Designing a minibinder against an archaeal TfoX N-terminal domain

The site poses a problem of mixed chemistry: methionines and aromatic rings lie among charged side chains, and a binder must accommodate both. The target is a TfoX N-terminal domain-containing protein from a Candidatus Heimdallarchaeota archaeon, and the binder is a helical protein of 77 residues. Structures and effects on binding all come from computer modelling rather than measurement.

Target sequence: MTGKWRKPSEDLMDLLATLLEPYNCLSRKMFGSLTYFINNNMMTGVHEDIIFLRLSEEDRENIKKEFPSVVHFEPLEGRKMREYVVLDEEIYRDIPTLEKWLEKAVSFVSSLSPKVPKQKKK

Starting binder: HMSKEFENDIRELMKELGDEENADKVLDLARAALAGEDIDKNIKKIEKIFEPHEDEHDPASNLALMFLSYLKKLAAQ

Backbone model:
Amino acid sequence: MTGKWRKPSEDLMDLLATLLEPYNCLSRKMFGSLTYFINNNMMTGVHEDIIFLRLSEEDRENIKKEFPSVVHFEPLEGRKMREYVVLDEEIYRDIPTLEKWLEKAVSFVSSLSPKVPKQKKK
Amino acid sequence: HMSKEFENDIRELMKELGDEENADKVLDLARAALAGEDIDKNIKKIEKIFEPHEDEHDPASNLALMFLSYLKKLAAQ
Repeated sequence: MTGKWRKPSEDLMDLLATLLEPYNCLSRKMFGSLTYFINNNMMTGVHEDIIFLRLSEEDRENIKKEFPSVVHFEPLEGRKMREYVVLDEEIYRDIPTLEKWLEKAVSFVSSLSPKVPKQKKK
Repeated sequence: HMSKEFENDIRELMKELGDEENADKVLDLARAALAGEDIDKNIKKIEKIFEPHEDEHDPASNLALMFLSYLKKLAAQ
């Protein structure tokens, strides 16, 4: 179904929750996706049948060498989230591989300065 | 058909963008798009509201792109 929204995969959401349990992440379901944050910095999530994953520049280069089909997450045509890559079944079907890249994402995002949510004072 | 949860998520996004004063406008435009009213035009108006906040390193800006994608897909069904 081109152009129609599909629910996030229940199996992927369960898998990601299991693999991220050892880390102190916060999750939010919003805008048709399940998303995980560390210190208010977005890290990873489930969108339909893919996982999007924030990686350092070096790790983005390395994953593309190992999996040449990896692309940036592009939720709108022409609008790439350049720090995020898409993991499809080729990658997440092998749990040790998915765990490896999740650990790299956790390490990278944990190294970033915490984001403080902007709040309107009344 | 907009759920209460979706509405609350939009309001929270606008707070995180630092643009809560435009939250009601974004909600009205999203409701119009979901109702089938000038879908492309109304979504483009939302994009214009988000343009000043574009920052690829800001999770709120990234969530705004995901919101636009979601809204476009919902409106198309």

Every substitution is in the binder. Each variant is built from and compared with the incumbent, the best design so far, which is initially the starting binder.

1. Problem: What happens when Leu63, in helix 4, changes to Phe? Solution: The calculation has no real preference, so the incumbent stays. Leucine packs against target Met30 and Met42, and the ring extends this to Arg28, Thr35 and Phe37. Losses elsewhere, including the hydrogen bond from binder His57 to target Glu83, may offset the wider coverage.

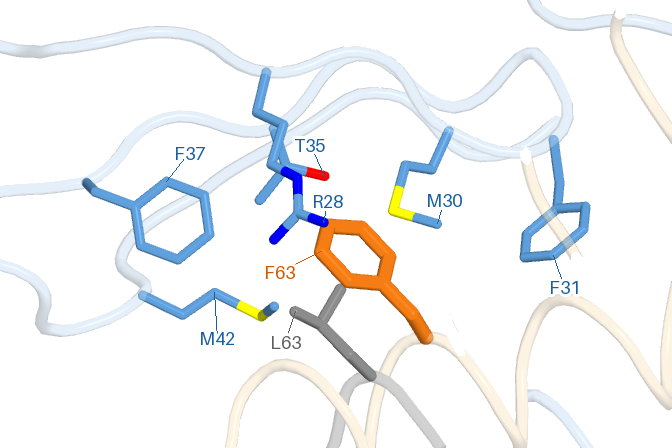
Leu63 to Phe near target Met30, Phe37 and Met42, with the old side chain gray, the new one orange and target residues blue. The close-ups each come from a single predicted structure, whose polar contacts are dashed; only those that persist from model to model count as bonds in the text.

2. Problem: How does Leu63 to Phe fare alongside Glu54 to Ser, in a loop? Solution: Predicted affinity is about the same, and neither is kept. The ring makes the same contacts as before, while serine gives up the salt bridge to target Arg79. That bridge appears dispensable.

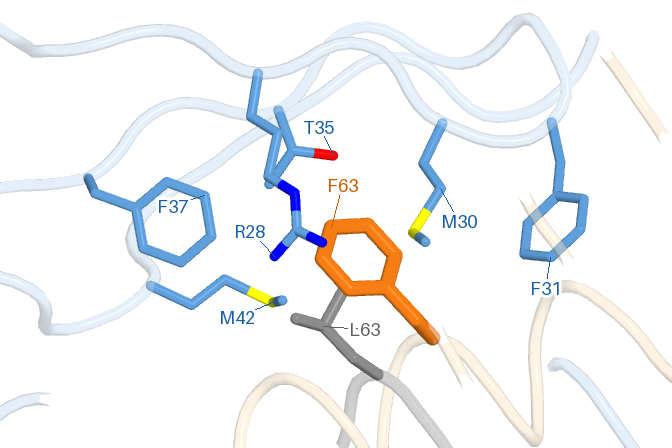
Leu63 to Phe beside target Arg28, Met30, Thr35, Phe37 and Met42.

3. Problem: What follows from Met66 to Glu, in helix 4? Solution: The variant is strongly disfavored by the calculation and is dropped. Methionine lies against target Met42, Phe52, Phe73 and Pro75, whereas glutamate retains only Phe52. A carboxylate in this nonpolar pocket probably sheds water without finding a compensating partner.

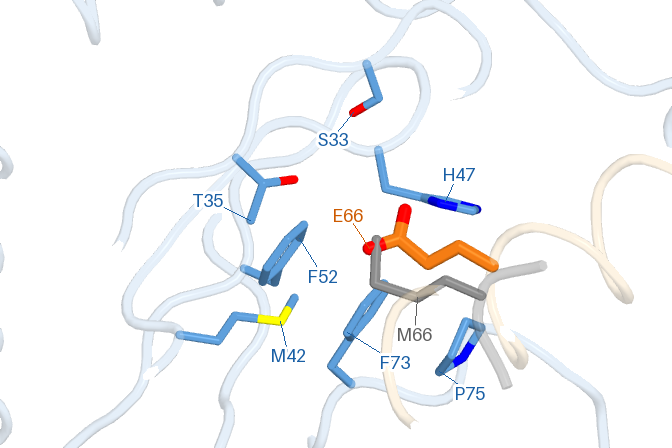
Met66 to Glu among target Met42, Phe52, Phe73 and Pro75.

4. Problem: What comes of Glu16 to Leu in helix 1, with Leu68 to Ile in helix 4? Solution: Expected affinity hardly moves, and the incumbent remains. Leu16 replaces a salt bridge to target Arg28 with packing, while binder Glu12 picks up a bridge to that arginine, perhaps compensating. Ile68 rests on target Leu76, as leucine does.

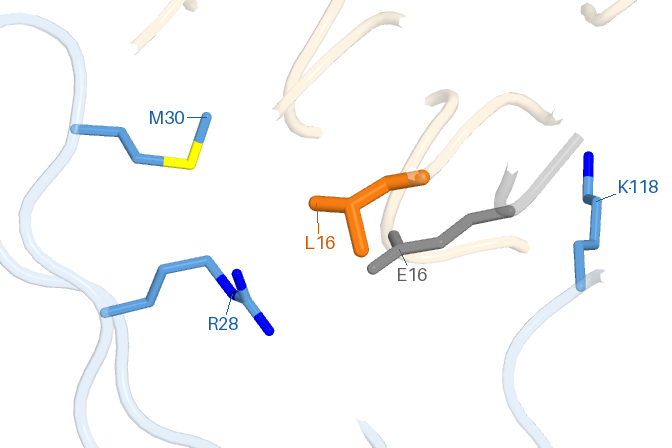
Glu16 to Leu near target Arg28 and Met30.

5. Problem: How does the calculation judge Leu65 to Lys, in helix 4? Solution: It finds little difference, so leucine stays. Leucine packs against target Arg79, while lysine only grazes Leu76, Lys80 and Met81. The position may be exposed enough to leave a charge in water.

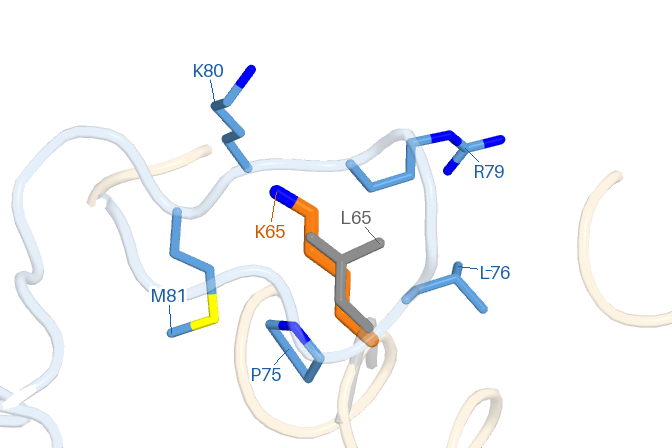
Leu65 to Lys near target Leu76, Arg79, Lys80 and Met81.

6. Problem: And Leu65 to Val? Solution: This substitution is expected to enhance affinity, and the variant becomes the incumbent. Valine keeps the contact with target Arg79 and adds Leu76. Binder Leu63 also reaches target Phe37, and binder Lys72 reaches Leu76. A compact nonpolar side chain may let the helix settle more closely.

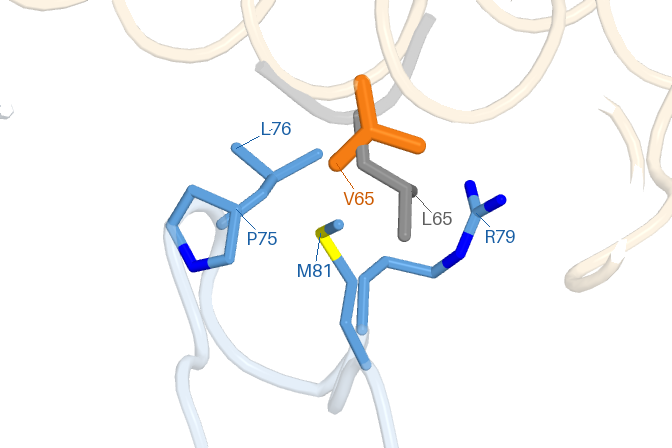
Leu65 to Val beside target Pro75, Leu76, Arg79 and Met81.

7. Problem: What results from Asp58 to Thr in the loop, with Phe67 to Tyr in helix 4? Solution: The pair is expected to reduce affinity sharply and is discarded. Threonine loses aspartate's salt bridge to target Lys118, and the bridge from binder Glu56 to target Arg82 also disappears. Tyrosine still meets target Phe31 but brings a hydroxyl to a nonpolar contact. Either substitution could be responsible.

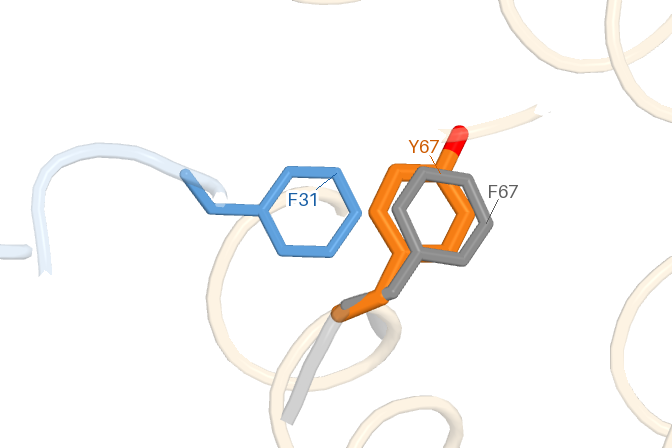
Phe67 to Tyr against target Phe31.

8. Problem: What about Ile10 to Leu with Glu12 to Gln, both in helix 1? Solution: The prediction is essentially unchanged, and neither is adopted. Before and after, position 10 only brushes target Phe31 and position 12 only brushes target Arg28. Such marginal contacts probably leave little to gain or lose.

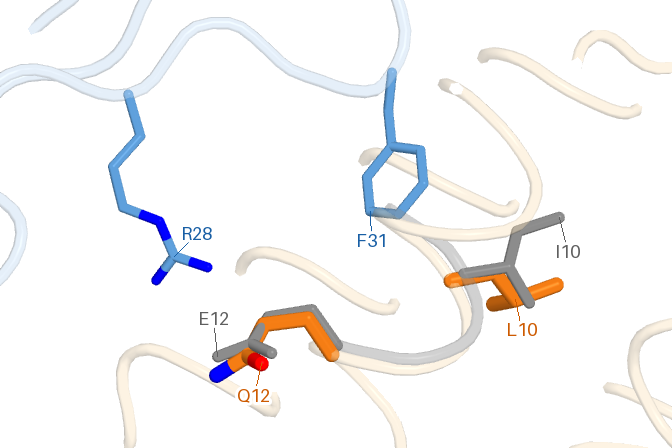
Ile10 to Leu and Glu12 to Gln near target Phe31 and Arg28.

9. Problem: How do Asn62 to Gln and Met66 to Phe fare together in helix 4? Solution: The calculation favors them, and both join Val65 in the new incumbent. Glutamine keeps asparagine's packing on target Met42 and Met81, and its longer reach adds packing and a hydrogen bond with Tyr84. Met66 contacts target Phe52 and Pro75 in the previous incumbent; phenylalanine also reaches Phe31, Ser33, Met42, Phe73 and Met81. The ring plausibly fills the pocket more completely, but the credit cannot be divided between the substitutions.

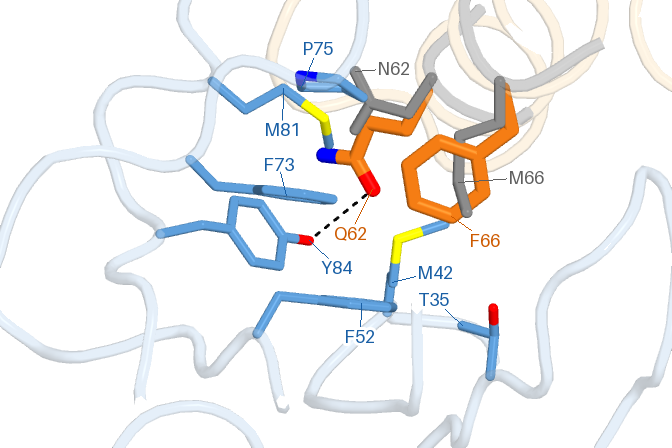
Asn62 to Gln and Met66 to Phe among target Met42, Phe52, Phe73, Pro75, Met81 and Tyr84.

10. Problem: What is the effect of His57 to Asp, in the loop? Solution: It is neutral in the calculation, so histidine stays. Histidine lightly touches target Arg54, Glu83 and Lys115. Aspartate forms a salt bridge with Arg54 but sits near the negative Glu83, so attraction and repulsion may cancel.

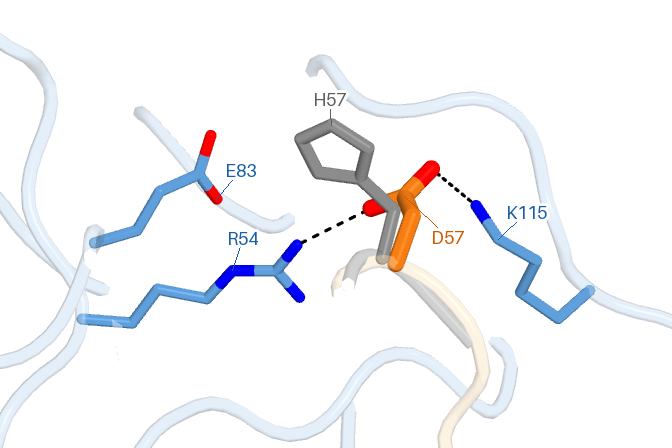
His57 to Asp near target Arg54, Glu83 and Lys115.

11. Problem: What does Leu63 to Phe do in combination with Phe66 to Asp? Solution: A large drop in affinity is predicted, and the incumbent stands. Aspartate abandons the ring's pocket contacts and merely skims target Ser33 and His47. Phe63 gains target Arg28 and Thr35 but loses Met42. Because Phe63 alone is neutral in an earlier design and Glu66 is strongly disfavored, the acid is the likelier cause.

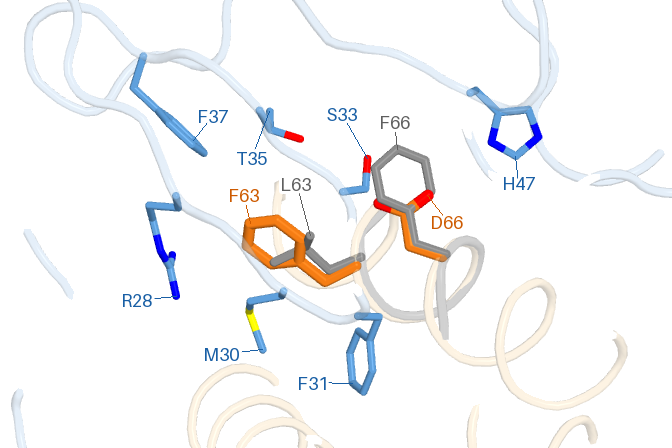
Leu63 to Phe and Phe66 to Asp near target Met30, Ser33, Phe37 and His47, with the old binder overlaid on the new pose.

12. Problem: Where does Tyr70 to Asn, in helix 4, lead? Solution: It is expected to reduce affinity and is set aside. Tyrosine packs against target Trp5, Phe31 and Gly32. Asparagine contacts target Arg6 and Phe31, hydrogen bonding to their backbones, but leaves Trp5 and Gly32. The new bonds apparently cannot replace a broad aromatic surface.

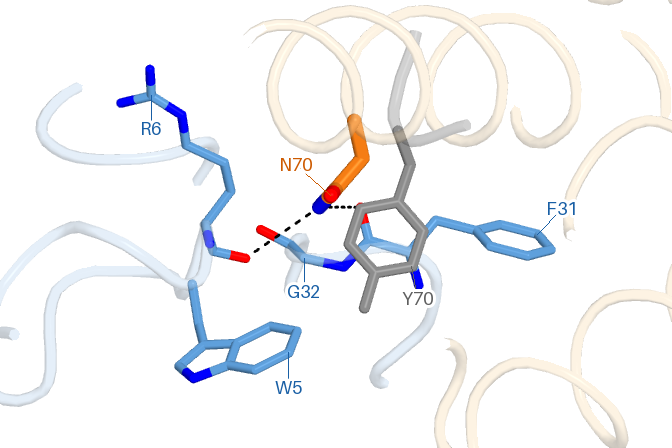
Tyr70 to Asn among target Trp5, Arg6, Phe31 and Gly32.

13. Problem: How does Lys73 to Arg, late in helix 4, compare? Solution: The two are about level in predicted affinity, and lysine is retained. Both pack on target Trp5 and form a salt bridge with Glu48. Arginine trades packing on target Gly3 and Lys4 for a hydrogen bond to the Lys4 backbone. Either long, positive side chain seems to serve.

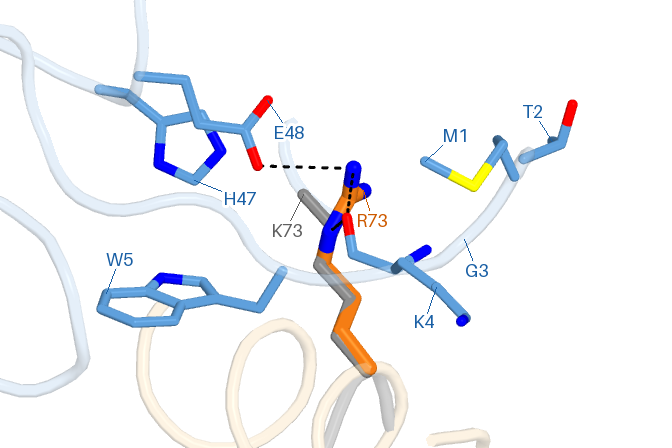
Lys73 to Arg beside target Gly3, Lys4, Trp5 and Glu48.

14. Problem: What happens with Leu13 to Arg, in helix 1? Solution: The calculation strongly disfavors it, and it goes no further. Leucine packs on target Phe31. Arginine touches both Phe31 and Met30 but places a positive charge near target Arg28, which loses its salt bridge with binder Glu12. Repulsion and added bulk may both contribute.

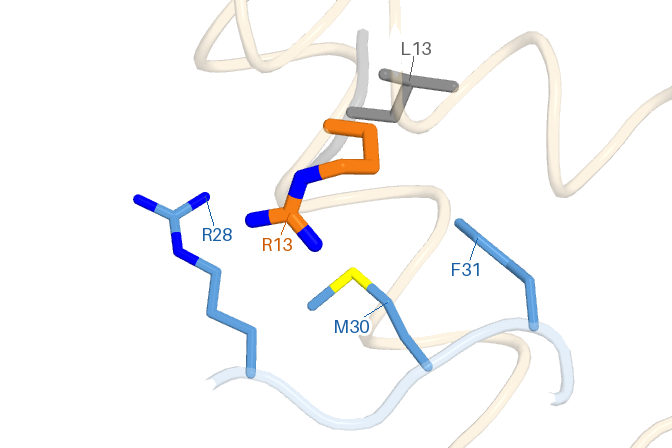
Leu13 to Arg near target Arg28, Met30 and Phe31.

15. Problem: What of Leu13 to Tyr together with Leu63 to Met? Solution: Affinity is expected to fall steeply, so both leucines remain. Tyrosine still packs on target Phe31. Methionine keeps target Met30 and gains Phe31 but loses Phe37 and Met42, while binder Phe66 slips off target Pro75. Crowding around Phe31 is possible, though neither substitution is tested alone.

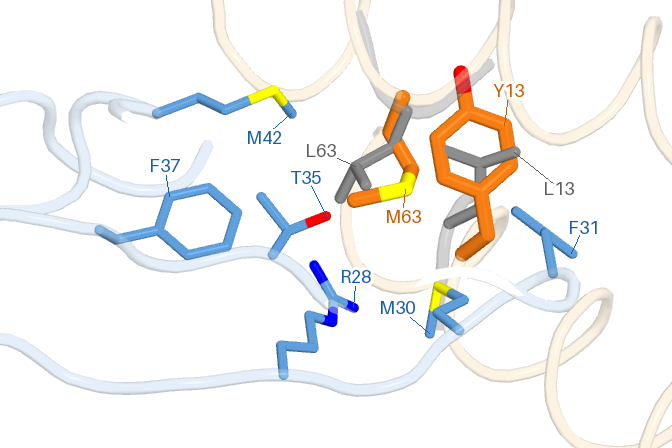
Leu13 to Tyr and Leu63 to Met near target Met30, Phe31, Phe37 and Met42.

16. Problem: How does His57 to Asp behave with His1 to Gly, at the amino terminus? Solution: The calculation registers no clear change, and the incumbent holds. Neither residue at position 1 makes a lasting target contact. Asp57 now bridges to target Lys115 as well as Arg54, but its proximity to Glu83 may again offset the attraction.

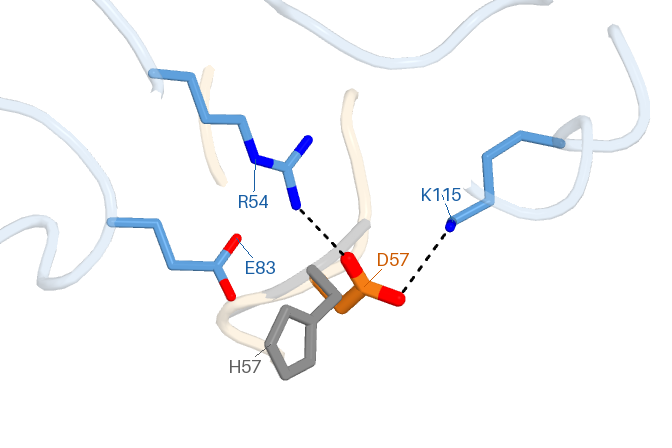
His57 to Asp among target Arg54, Glu83 and Lys115.

17. Problem: What follows from Glu16 to Asp with Leu63 to Ile? Solution: Predicted affinity stays much the same, and neither is carried forward. The shorter acid preserves the salt bridge to target Arg28. Isoleucine keeps target Phe37 and exchanges Met30 and Met42 for Phe31, suggesting some latitude in nonpolar shape here.

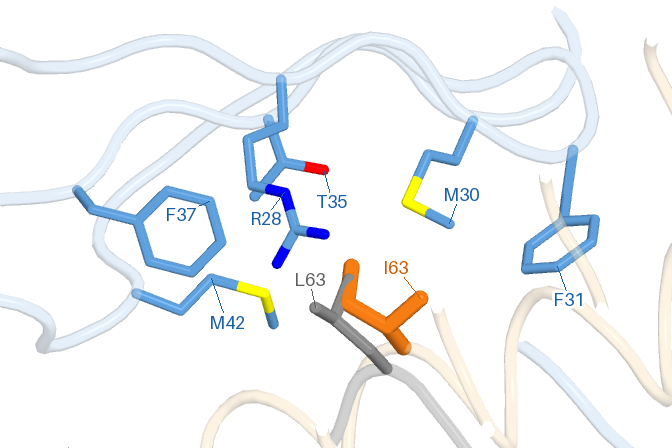
Leu63 to Ile near target Met30, Phe31, Phe37 and Met42.

The best design overall is variant 9, carrying Leu65 to Val, Asn62 to Gln and Met66 to Phe. The calculation favors it strongly over the starting binder and models its interface with confidence.

Final binder: HMSKEFENDIRELMKELGDEENADKVLDLARAALAGEDIDKNIKKIEKIFEPHEDEHDPASQLAVFFLSYLKKLAAQ

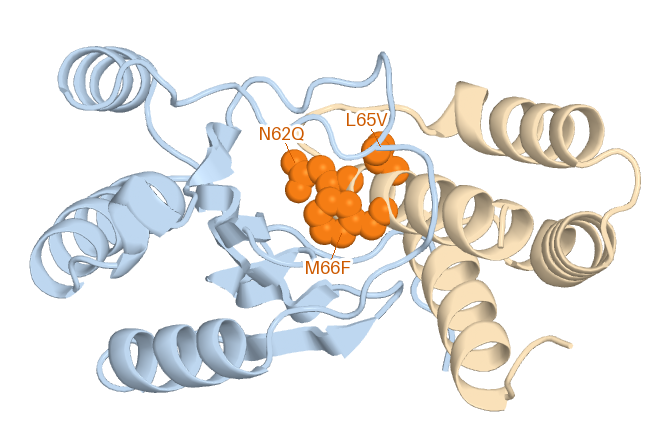
The final complex, with the target pale blue, the binder pale orange and side chains that differ from the start as orange spheres.

For this target, the predictions favor an interface carried mainly by helix 4. Binder position 66 calls for a large nonpolar side chain among target Met42, Phe52, Phe73 and Pro75. Phe66 does best, in combination with Gln62 reaching target Tyr84. Compact valine suits position 65, and tyrosine at 70 covers target Trp5 and Phe31. Binder Leu13 and Phe67 also meet Phe31 and are worth keeping. Position 63 accepts leucine, phenylalanine or isoleucine, and position 73 takes either lysine or arginine opposite target Glu48.

The predictions disfavor an acid at 66, arginine at 13 and asparagine at 70, along with the pairs Thr58 with Tyr67 and Tyr13 with Met63. Salt bridges at the rim can often be added or removed with little computed effect, although the one from binder Asp58 to target Lys118 may matter. Above all, the calculations favor close nonpolar packing at the center, with charges kept to the edges.